A nanobody against an HPt domain-containing protein

The binder covers a largely helical face of an HPt domain-containing protein from Oceanococcus atlanticus. Two helical stretches and the loop between them present acidic, basic and polar side chains around a few small nonpolar patches.

Target sequence: MAQFGEALPNKLAEIRKLHCAQANPADEALQAYYTAVHRLAGSAGSYGFRPVSEAARVLDRYLSDVIAGEKTYTPAQAEALLQDLAQSIDTRNTSPEG

Starting nanobody: EVQLQASGGGLVQPGGSLRLSCAASGITLSNVVMSWYRQAPGKQREVVATINRFGNAYYQDSVEGRFTISRDMAKNTVYLQMNSLKPEDTAVYFCNAEDARGKVGDYWGQGTQVTVSS

Predicted starting complex, target first:
């Protein structure tokens, strides 16, 4: 729990490196991005970081739809969902009690 | 059940303004990521603006500075204020809710037509 939670900022940083700033990312880059996000969604859920898992699953679904050809990749939309994830991680650290 | 009802479209001159509304029921806005999408004839549906669960707004480059997404939590309604409208903004606009809690997927409202005449 605590060790996983402490690793979340680093996991986010790795995902940020995979974020595609181009409108037409290479298939391999998009797959790497998806894979990292998918893995975080699962692990955060397993370790009880539900808001983090939920935010990651939204980005996961978006990237999956893009890979399947059901949605067009828009860097701004991916960034919006990534920032939702980032804020979920920050909220875990700063205001766990309301 | 989740329902999204988009309204507020219409015909407007270039440079004009419109405000779209998306009334939600069956969900609470603080639990979902809300987006406005648009689809022009012969084109794929594209995201225009997104407001996350914390109230932060994000925009496609082509509309940033002109469009504002906001929400009214008391009315469970999301808005898209569209200023400085251009002919290329002509499209059917849809609201979308993304809910990843449990197995619930995304939800779409009915479209509302926005036409900017040139």

Residues are numbered sequentially along each chain, without an antibody numbering scheme. At the start, the nanobody's CDR2 lies along the target helix bearing Ala80, Asp84 and Gln87, while CDR3 meets the helix bearing Glu54, Arg57 and Arg61. CDR1 touches target Leu81, and the framework reaches Thr72 and Thr74 in the target's loop.

All structures here are predicted, and every binding outcome is computed from them rather than measured. Each variant is built on, and compared with, the best design so far, called the parent. Edited positions always belong to the binder.

Variant 1. The edit is histidine in place of Phe54, a CDR2 residue that rests against target Gln87. Per the model, it probably does not alter affinity for the target. His54 keeps the same contact, which suggests that a smaller, more polar ring can do the job here. The parent stays.

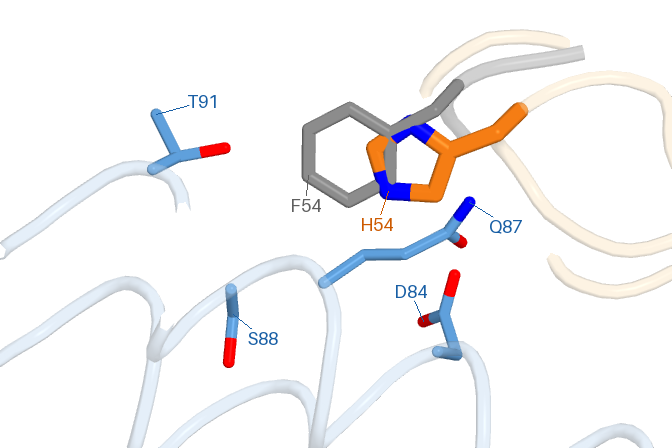
Histidine in place of binder Phe54, near target Asp84, Gln87, Ser88 and Thr91, with the old side chain gray, the new one orange and target residues blue. Dashes in these pictures mark polar contacts in a single prediction; some don't hold up in repeat predictions, and the text doesn't count them.

Variant 2. Asparagine goes in place of Gly102 in CDR3, whose backbone hydrogen-bonds to target Arg57. If this edit is applied, binding is expected to stay flat. Asn102 has no lasting contact with the target, so the lost hydrogen bond seems to contribute little in this parent. Gly102 is kept.

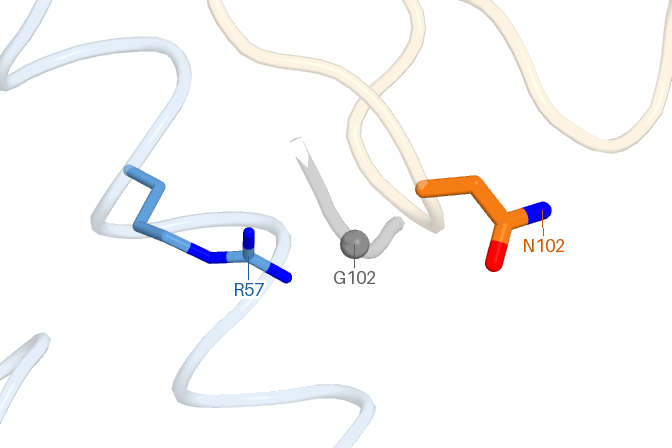
Asparagine in place of binder Gly102, with target Arg57.

Variant 3. This variant has threonine in place of Asn52, which lies against target Asp84 and hydrogen-bonds to Gln87 from CDR2. Predicted binding with the edit improves. Thr52 gives up the bond to Gln87 but touches both Ala80 and Asp84, and binder Phe54 now reaches Asp84 too. The short, branched side chain, with its methyl group, may fit more snugly against the helix beside the small alanine. This variant becomes the parent.

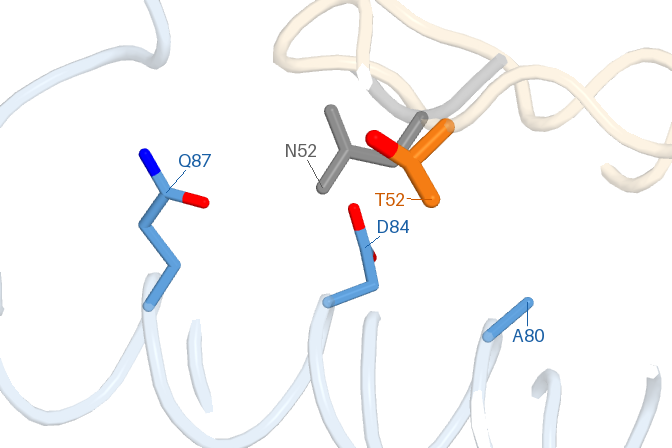
Threonine in place of binder Asn52, with target Ala80, Asp84 and Gln87.

Variant 4. The edit is serine in place of Tyr58, a CDR2 residue whose ring spans target Glu79, Ala80 and Gln83. Per the model, affinity is probably unchanged. Ser58 touches only target Ala76. Binder Thr52 and Asn56 gain hydrogen bonds to Asp84, while Ser35 and Thr50 lose contacts with target Gln77 and Gln44 loses its bond to target Thr72. The new bonds may offset the losses in this rearranged interface. The parent keeps Tyr58.

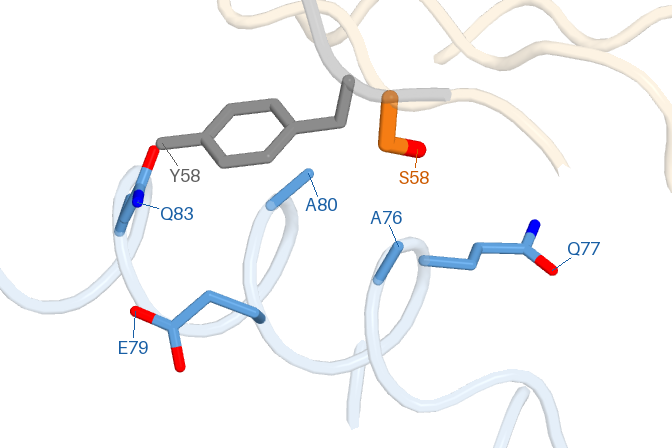
Serine in place of binder Tyr58, with target Ala76, Gln77, Glu79, Ala80 and Gln83.

Variant 5. Two CDR3 edits come together: phenylalanine in place of Arg101, which leans on target Glu54, and glutamate in place of Lys103, which grazes target Arg57. With both applied, binding is predicted to go down. Phe101 still meets Glu54, and Glu103 finds no stable partner. Removing two positive charges and adding a negative one may be unfavorable near an acidic surface, but the effects of the two edits cannot be separated. Neither is kept.

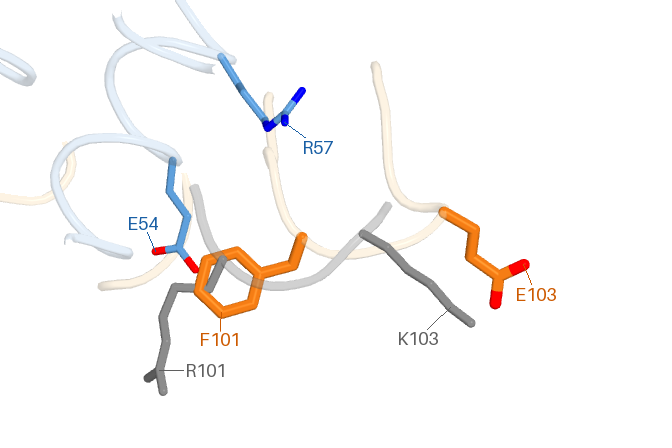
Phenylalanine in place of binder Arg101 and glutamate in place of Lys103, with target Glu54 and Arg57.

Variant 6. Aspartate goes in place of Ser35, a CDR1 residue that hydrogen-bonds to target Gln77. Modelled binding with this edit worsens sharply, and the nanobody can no longer be placed reliably on the target. There are thus no new contacts to inspect. Variant 4 loses the same hydrogen bond without a net penalty, so the likelier problem is the cost of enclosing a carboxylate where a small neutral hydroxyl sat. The parent stays.

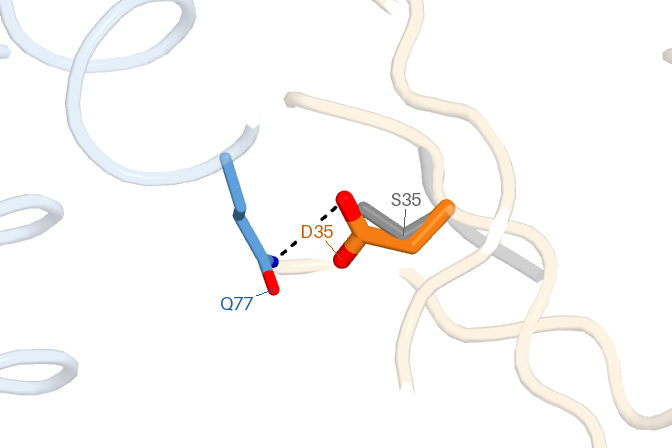
Aspartate in place of binder Ser35, with target Gln77.

Variant 7. This variant has phenylalanine in place of Val33, the CDR1 contact with target Leu81, and leucine in place of Arg101, which sits against target Glu54. Per the model, the pair probably lowers affinity greatly. No dependable binding arrangement emerges. The ring may be too bulky for the space beside Leu81, or the loss of positive charge near Glu54 may matter, as it might in variant 5. Both edits are dropped.

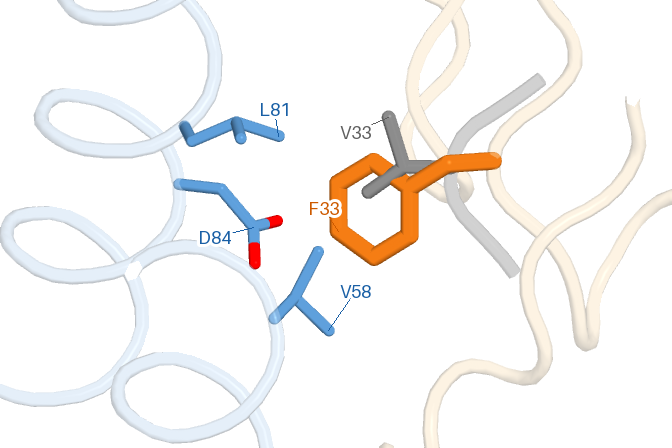
Phenylalanine in place of binder Val33, with target Val58, Leu81 and Asp84.

Variant 8. The edit is arginine in place of Phe54, which in this parent covers target Asp84, Gln87 and Ser88. If it is applied, binding is expected to fall. Arg54 retains only Gln87, and its neighbors loosen: Thr52 leaves Asp84, Arg53 loses its backbone hydrogen bond to Asp84, and Asn56 loses its bond to Gln87. Given that histidine is tolerated on the earlier parent, a compact ring may seat CDR2 better than a long, flexible side chain. Phe54 stays.

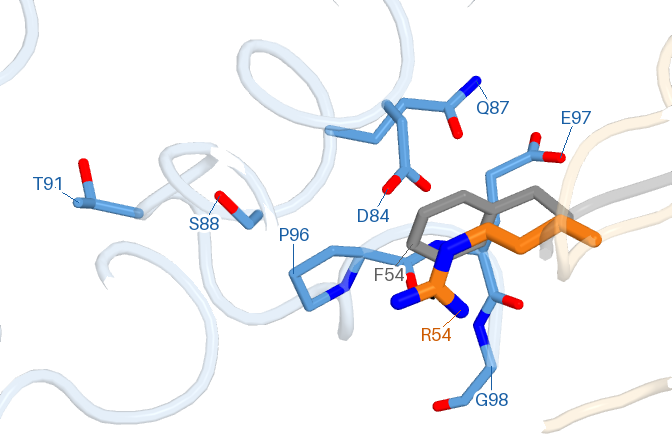
Arginine in place of binder Phe54, with target residues including Asp84, Gln87, Ser88 and Thr91.

Variant 9. Lysine goes in place of Arg53, and leucine in place of Phe54. Arg53 holds target Asp84 through a salt bridge and a backbone hydrogen bond, and Phe54 lies over Asp84, Gln87 and Ser88. Predicted binding with these edits worsens greatly, and the position of the nanobody becomes uncertain. Lysine keeps the charge but lacks arginine's broad hydrogen-bonding head, while leucine keeps the nonpolar character but lacks the ring. Either loss could be responsible, and the parent is unchanged.

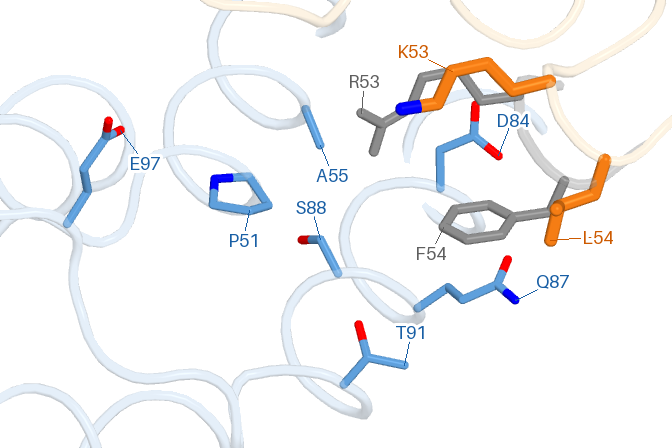
Lysine in place of binder Arg53 and leucine in place of Phe54, with target residues including Pro51, Asp84, Gln87 and Ser88.

Variant 10. At the end of CDR3, the edits are asparagine in place of Gly105 and glutamate in place of Asp106. Gly105 brushes target Arg61, and Asp106 forms a salt bridge with target Lys71 while sitting near the like-charged Asp65. Per the model, the pair probably boosts affinity. Asn105 makes no persistent contact, and Glu106 has the same neighbors as the aspartate, so the contacts do not explain the gain. A longer reach toward Lys71 or a steadier loop is possible. Both edits pass into the new parent.

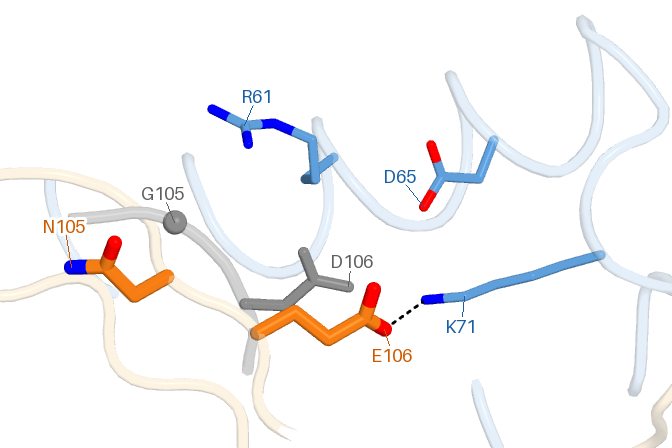
Asparagine in place of binder Gly105 and glutamate in place of Asp106, with target Arg61, Asp65 and Lys71.

Variant 11. This variant has arginine in place of Ala100 and isoleucine in place of Lys103, both in CDR3. Ala100 touches target Glu54 and hydrogen-bonds to Arg57 through its backbone, and Lys103 only skims Arg57. If both edits are applied, binding is predicted to drop steeply. Arg100 lies against target Glu54 and Val58 and hydrogen-bonds to Ser88 and the backbone of Pro51, but the bond to Arg57 is gone. Ile103 makes no regular contact. The added contacts do not account for the result. Arg100 may crowd the region around binder Arg53, though the loss of Lys103 could also matter. Neither edit is kept.

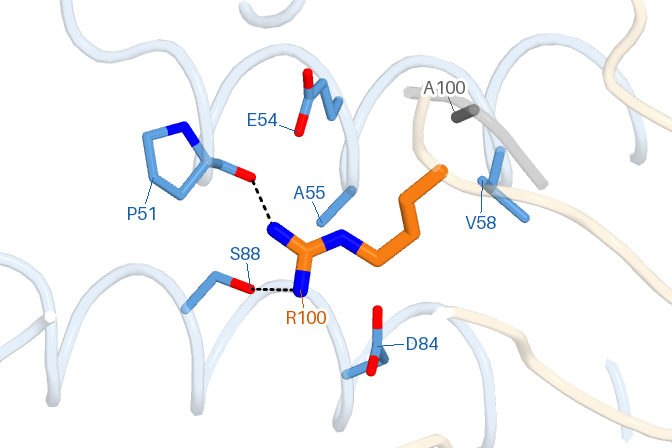
Arginine in place of binder Ala100, with target residues including Pro51, Glu54, Val58 and Ser88.

Variant 12. The edits are asparagine in place of Thr52, which touches target Ala80, and glutamate in place of Asn56, which hydrogen-bonds to target Gln87. Computed binding with this CDR2 pair worsens markedly, and no trustworthy complex is obtained. The reversion undoes the edit of variant 3, but the starting design docks with Asn52. Suspicion therefore also falls on Glu56, which would bring negative charge near target Asp84, although it is not tested alone. The parent stays.

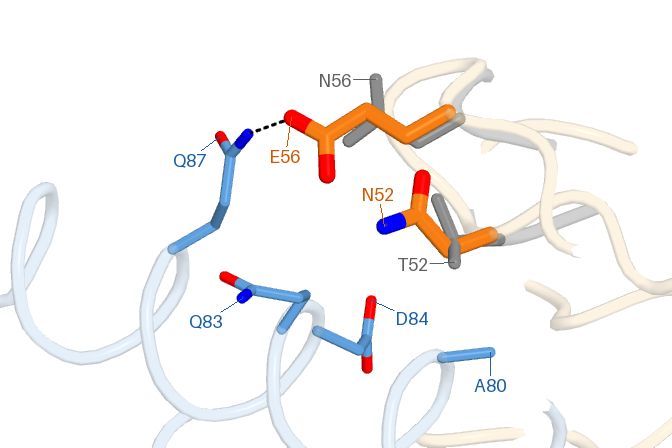
Asparagine in place of binder Thr52 and glutamate in place of Asn56, with target Ala80, Gln83, Asp84 and Gln87.

Variant 13. Tryptophan goes in place of Glu98, a CDR3 residue that touches target Val58 and forms a salt bridge with Lys71. Per the model, this edit probably raises affinity substantially. Trp98 lies against target Val58 and Arg61, and binder Arg53 gains a salt bridge to target Glu54. The broad indole likely covers the valine and the arginine side chain better than a carboxylate can. The lost salt bridge may be affordable because binder Glu106 still pairs with Lys71. This variant becomes the parent.

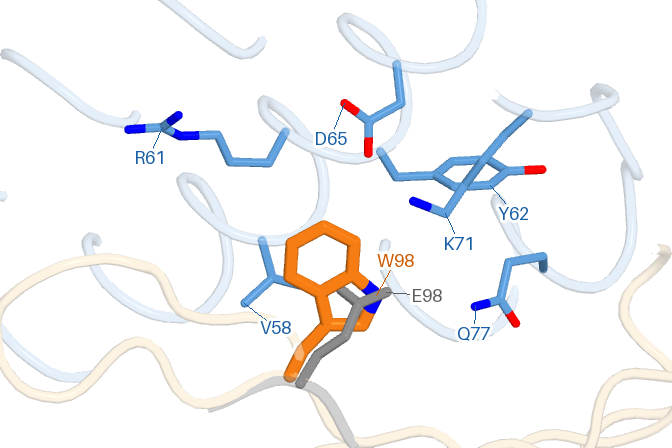
Tryptophan in place of binder Glu98, with target residues including Val58, Arg61, Tyr62 and Lys71.

Variant 14. This variant has proline in place of Phe54, the cover for target Asp84, Gln87 and Ser88, and serine in place of Gly102, whose backbone bonds to target Arg57. With both applied, binding is expected to go far down. The nanobody shifts, leaving Pro54 in faint contact with Asp84 and the Ser102 backbone bonded to target Arg61. Binder Val47 reaches Ala76, and Thr52 and Asn56 bond to Asp84, but Val33, Gln44 and Thr50 lose target Leu81, Thr72 and Ala80, respectively. Proline removes the aromatic ring and constrains the backbone, making it the likelier cause, though serine may contribute. Both edits are dropped.

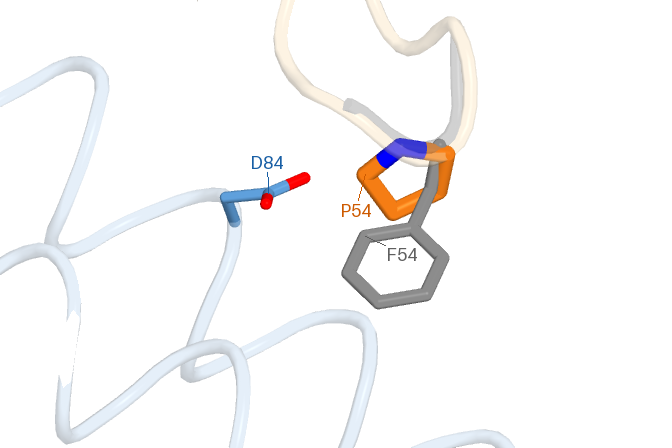
Proline in place of binder Phe54, with target Asp84 and the old binder laid onto the new pose.

Variant 15. Serine in place of Tyr58 is tried on the current parent, where the ring still spans target Glu79, Ala80 and Gln83. Modelled binding with the edit worsens severely. Ser58 makes only glancing contact with Ala80. Binder Val33, Tyr37 and Trp98 pick up target Asp84, Gln77 and Tyr62, respectively, while Val47 loses Thr74, Thr50 loses its packing with Gln77, and Thr52 loses Ala80. The compensating hydrogen bonds to Asp84 seen in variant 4 are not gained here, which may explain why the same edit is neutral on one parent and costly on another. Tyr58 stays.

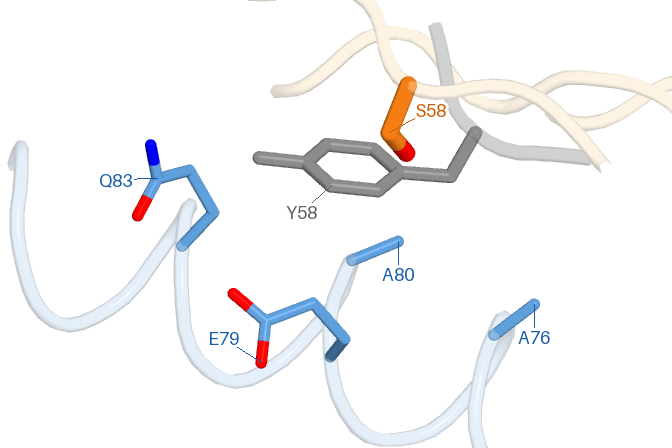
Serine in place of binder Tyr58, with target Ala76, Glu79, Ala80 and Gln83.

Variant 16. The edit is alanine in place of Arg53. In this parent, the arginine forms salt bridges with target Glu54 and Asp84, and hydrogen-bonds to Ser88 and the backbone of Pro51. Per the model, the edit probably lowers affinity greatly. Ala53 keeps only a backbone hydrogen bond to Asp84, and a new bond from binder Thr52 to Asp84 does not compensate. The arginine side chain appears to tie the two target helices to CDR2, a role that a methyl group cannot fill. The parent stays.

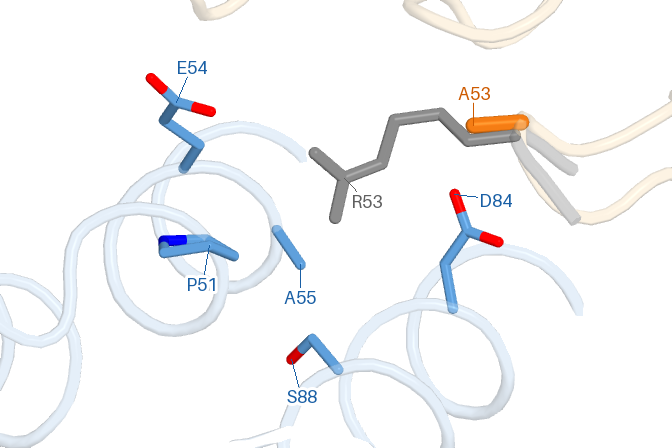
Alanine in place of binder Arg53, with target Pro51, Glu54, Ala55, Asp84 and Ser88.

The best design overall is variant 13, which differs from the start by Thr52, Trp98, Asn105 and Glu106. Its predicted binding is far better than that of the starting nanobody, and its interface is modelled with confidence.

Final nanobody: EVQLQASGGGLVQPGGSLRLSCAASGITLSNVVMSWYRQAPGKQREVVATITRFGNAYYQDSVEGRFTISRDMAKNTVYLQMNSLKPEDTAVYFCNAWDARGKVNEYWGQGTQVTVSS

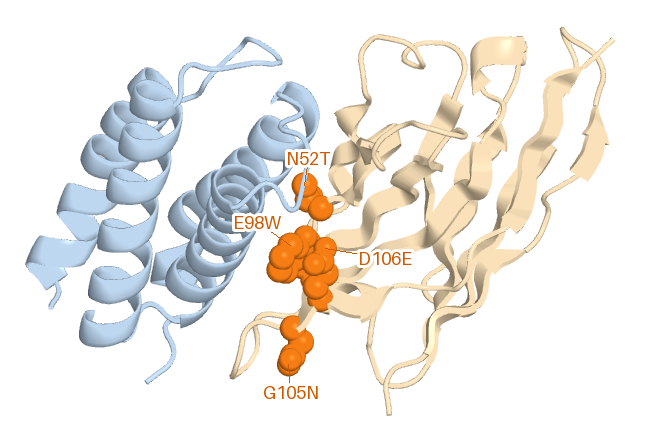
The final complex, with the target pale blue, the binder pale orange and the side chains that differ from the start shown as orange spheres.

Against this target, the predictions favor arginine at binder position 53, bridging target Glu54 and Asp84, and a large aromatic side chain at 98, covering target Val58 and Arg61. Along the other helix, they favor threonine at 52 beside Ala80, a ring at 54 over Asp84, Gln87 and Ser88, and tyrosine at 58 across Glu79, Ala80 and Gln83, whose value depends on the rest of the design. A small neutral serine at 35 suits target Gln77. Glutamate at 106 pairs with target Lys71 and is favored together with Asn105.

The predictions argue against aspartate at binder position 35, arginine at 54, and cutting back the side chains at 53 or 58 in the final design. Evidence from paired edits is less certain, but it suggests keeping positions 33 and 100 small, leaving 56 neutral, retaining the positive charges at 101 and 103, and avoiding proline at 54.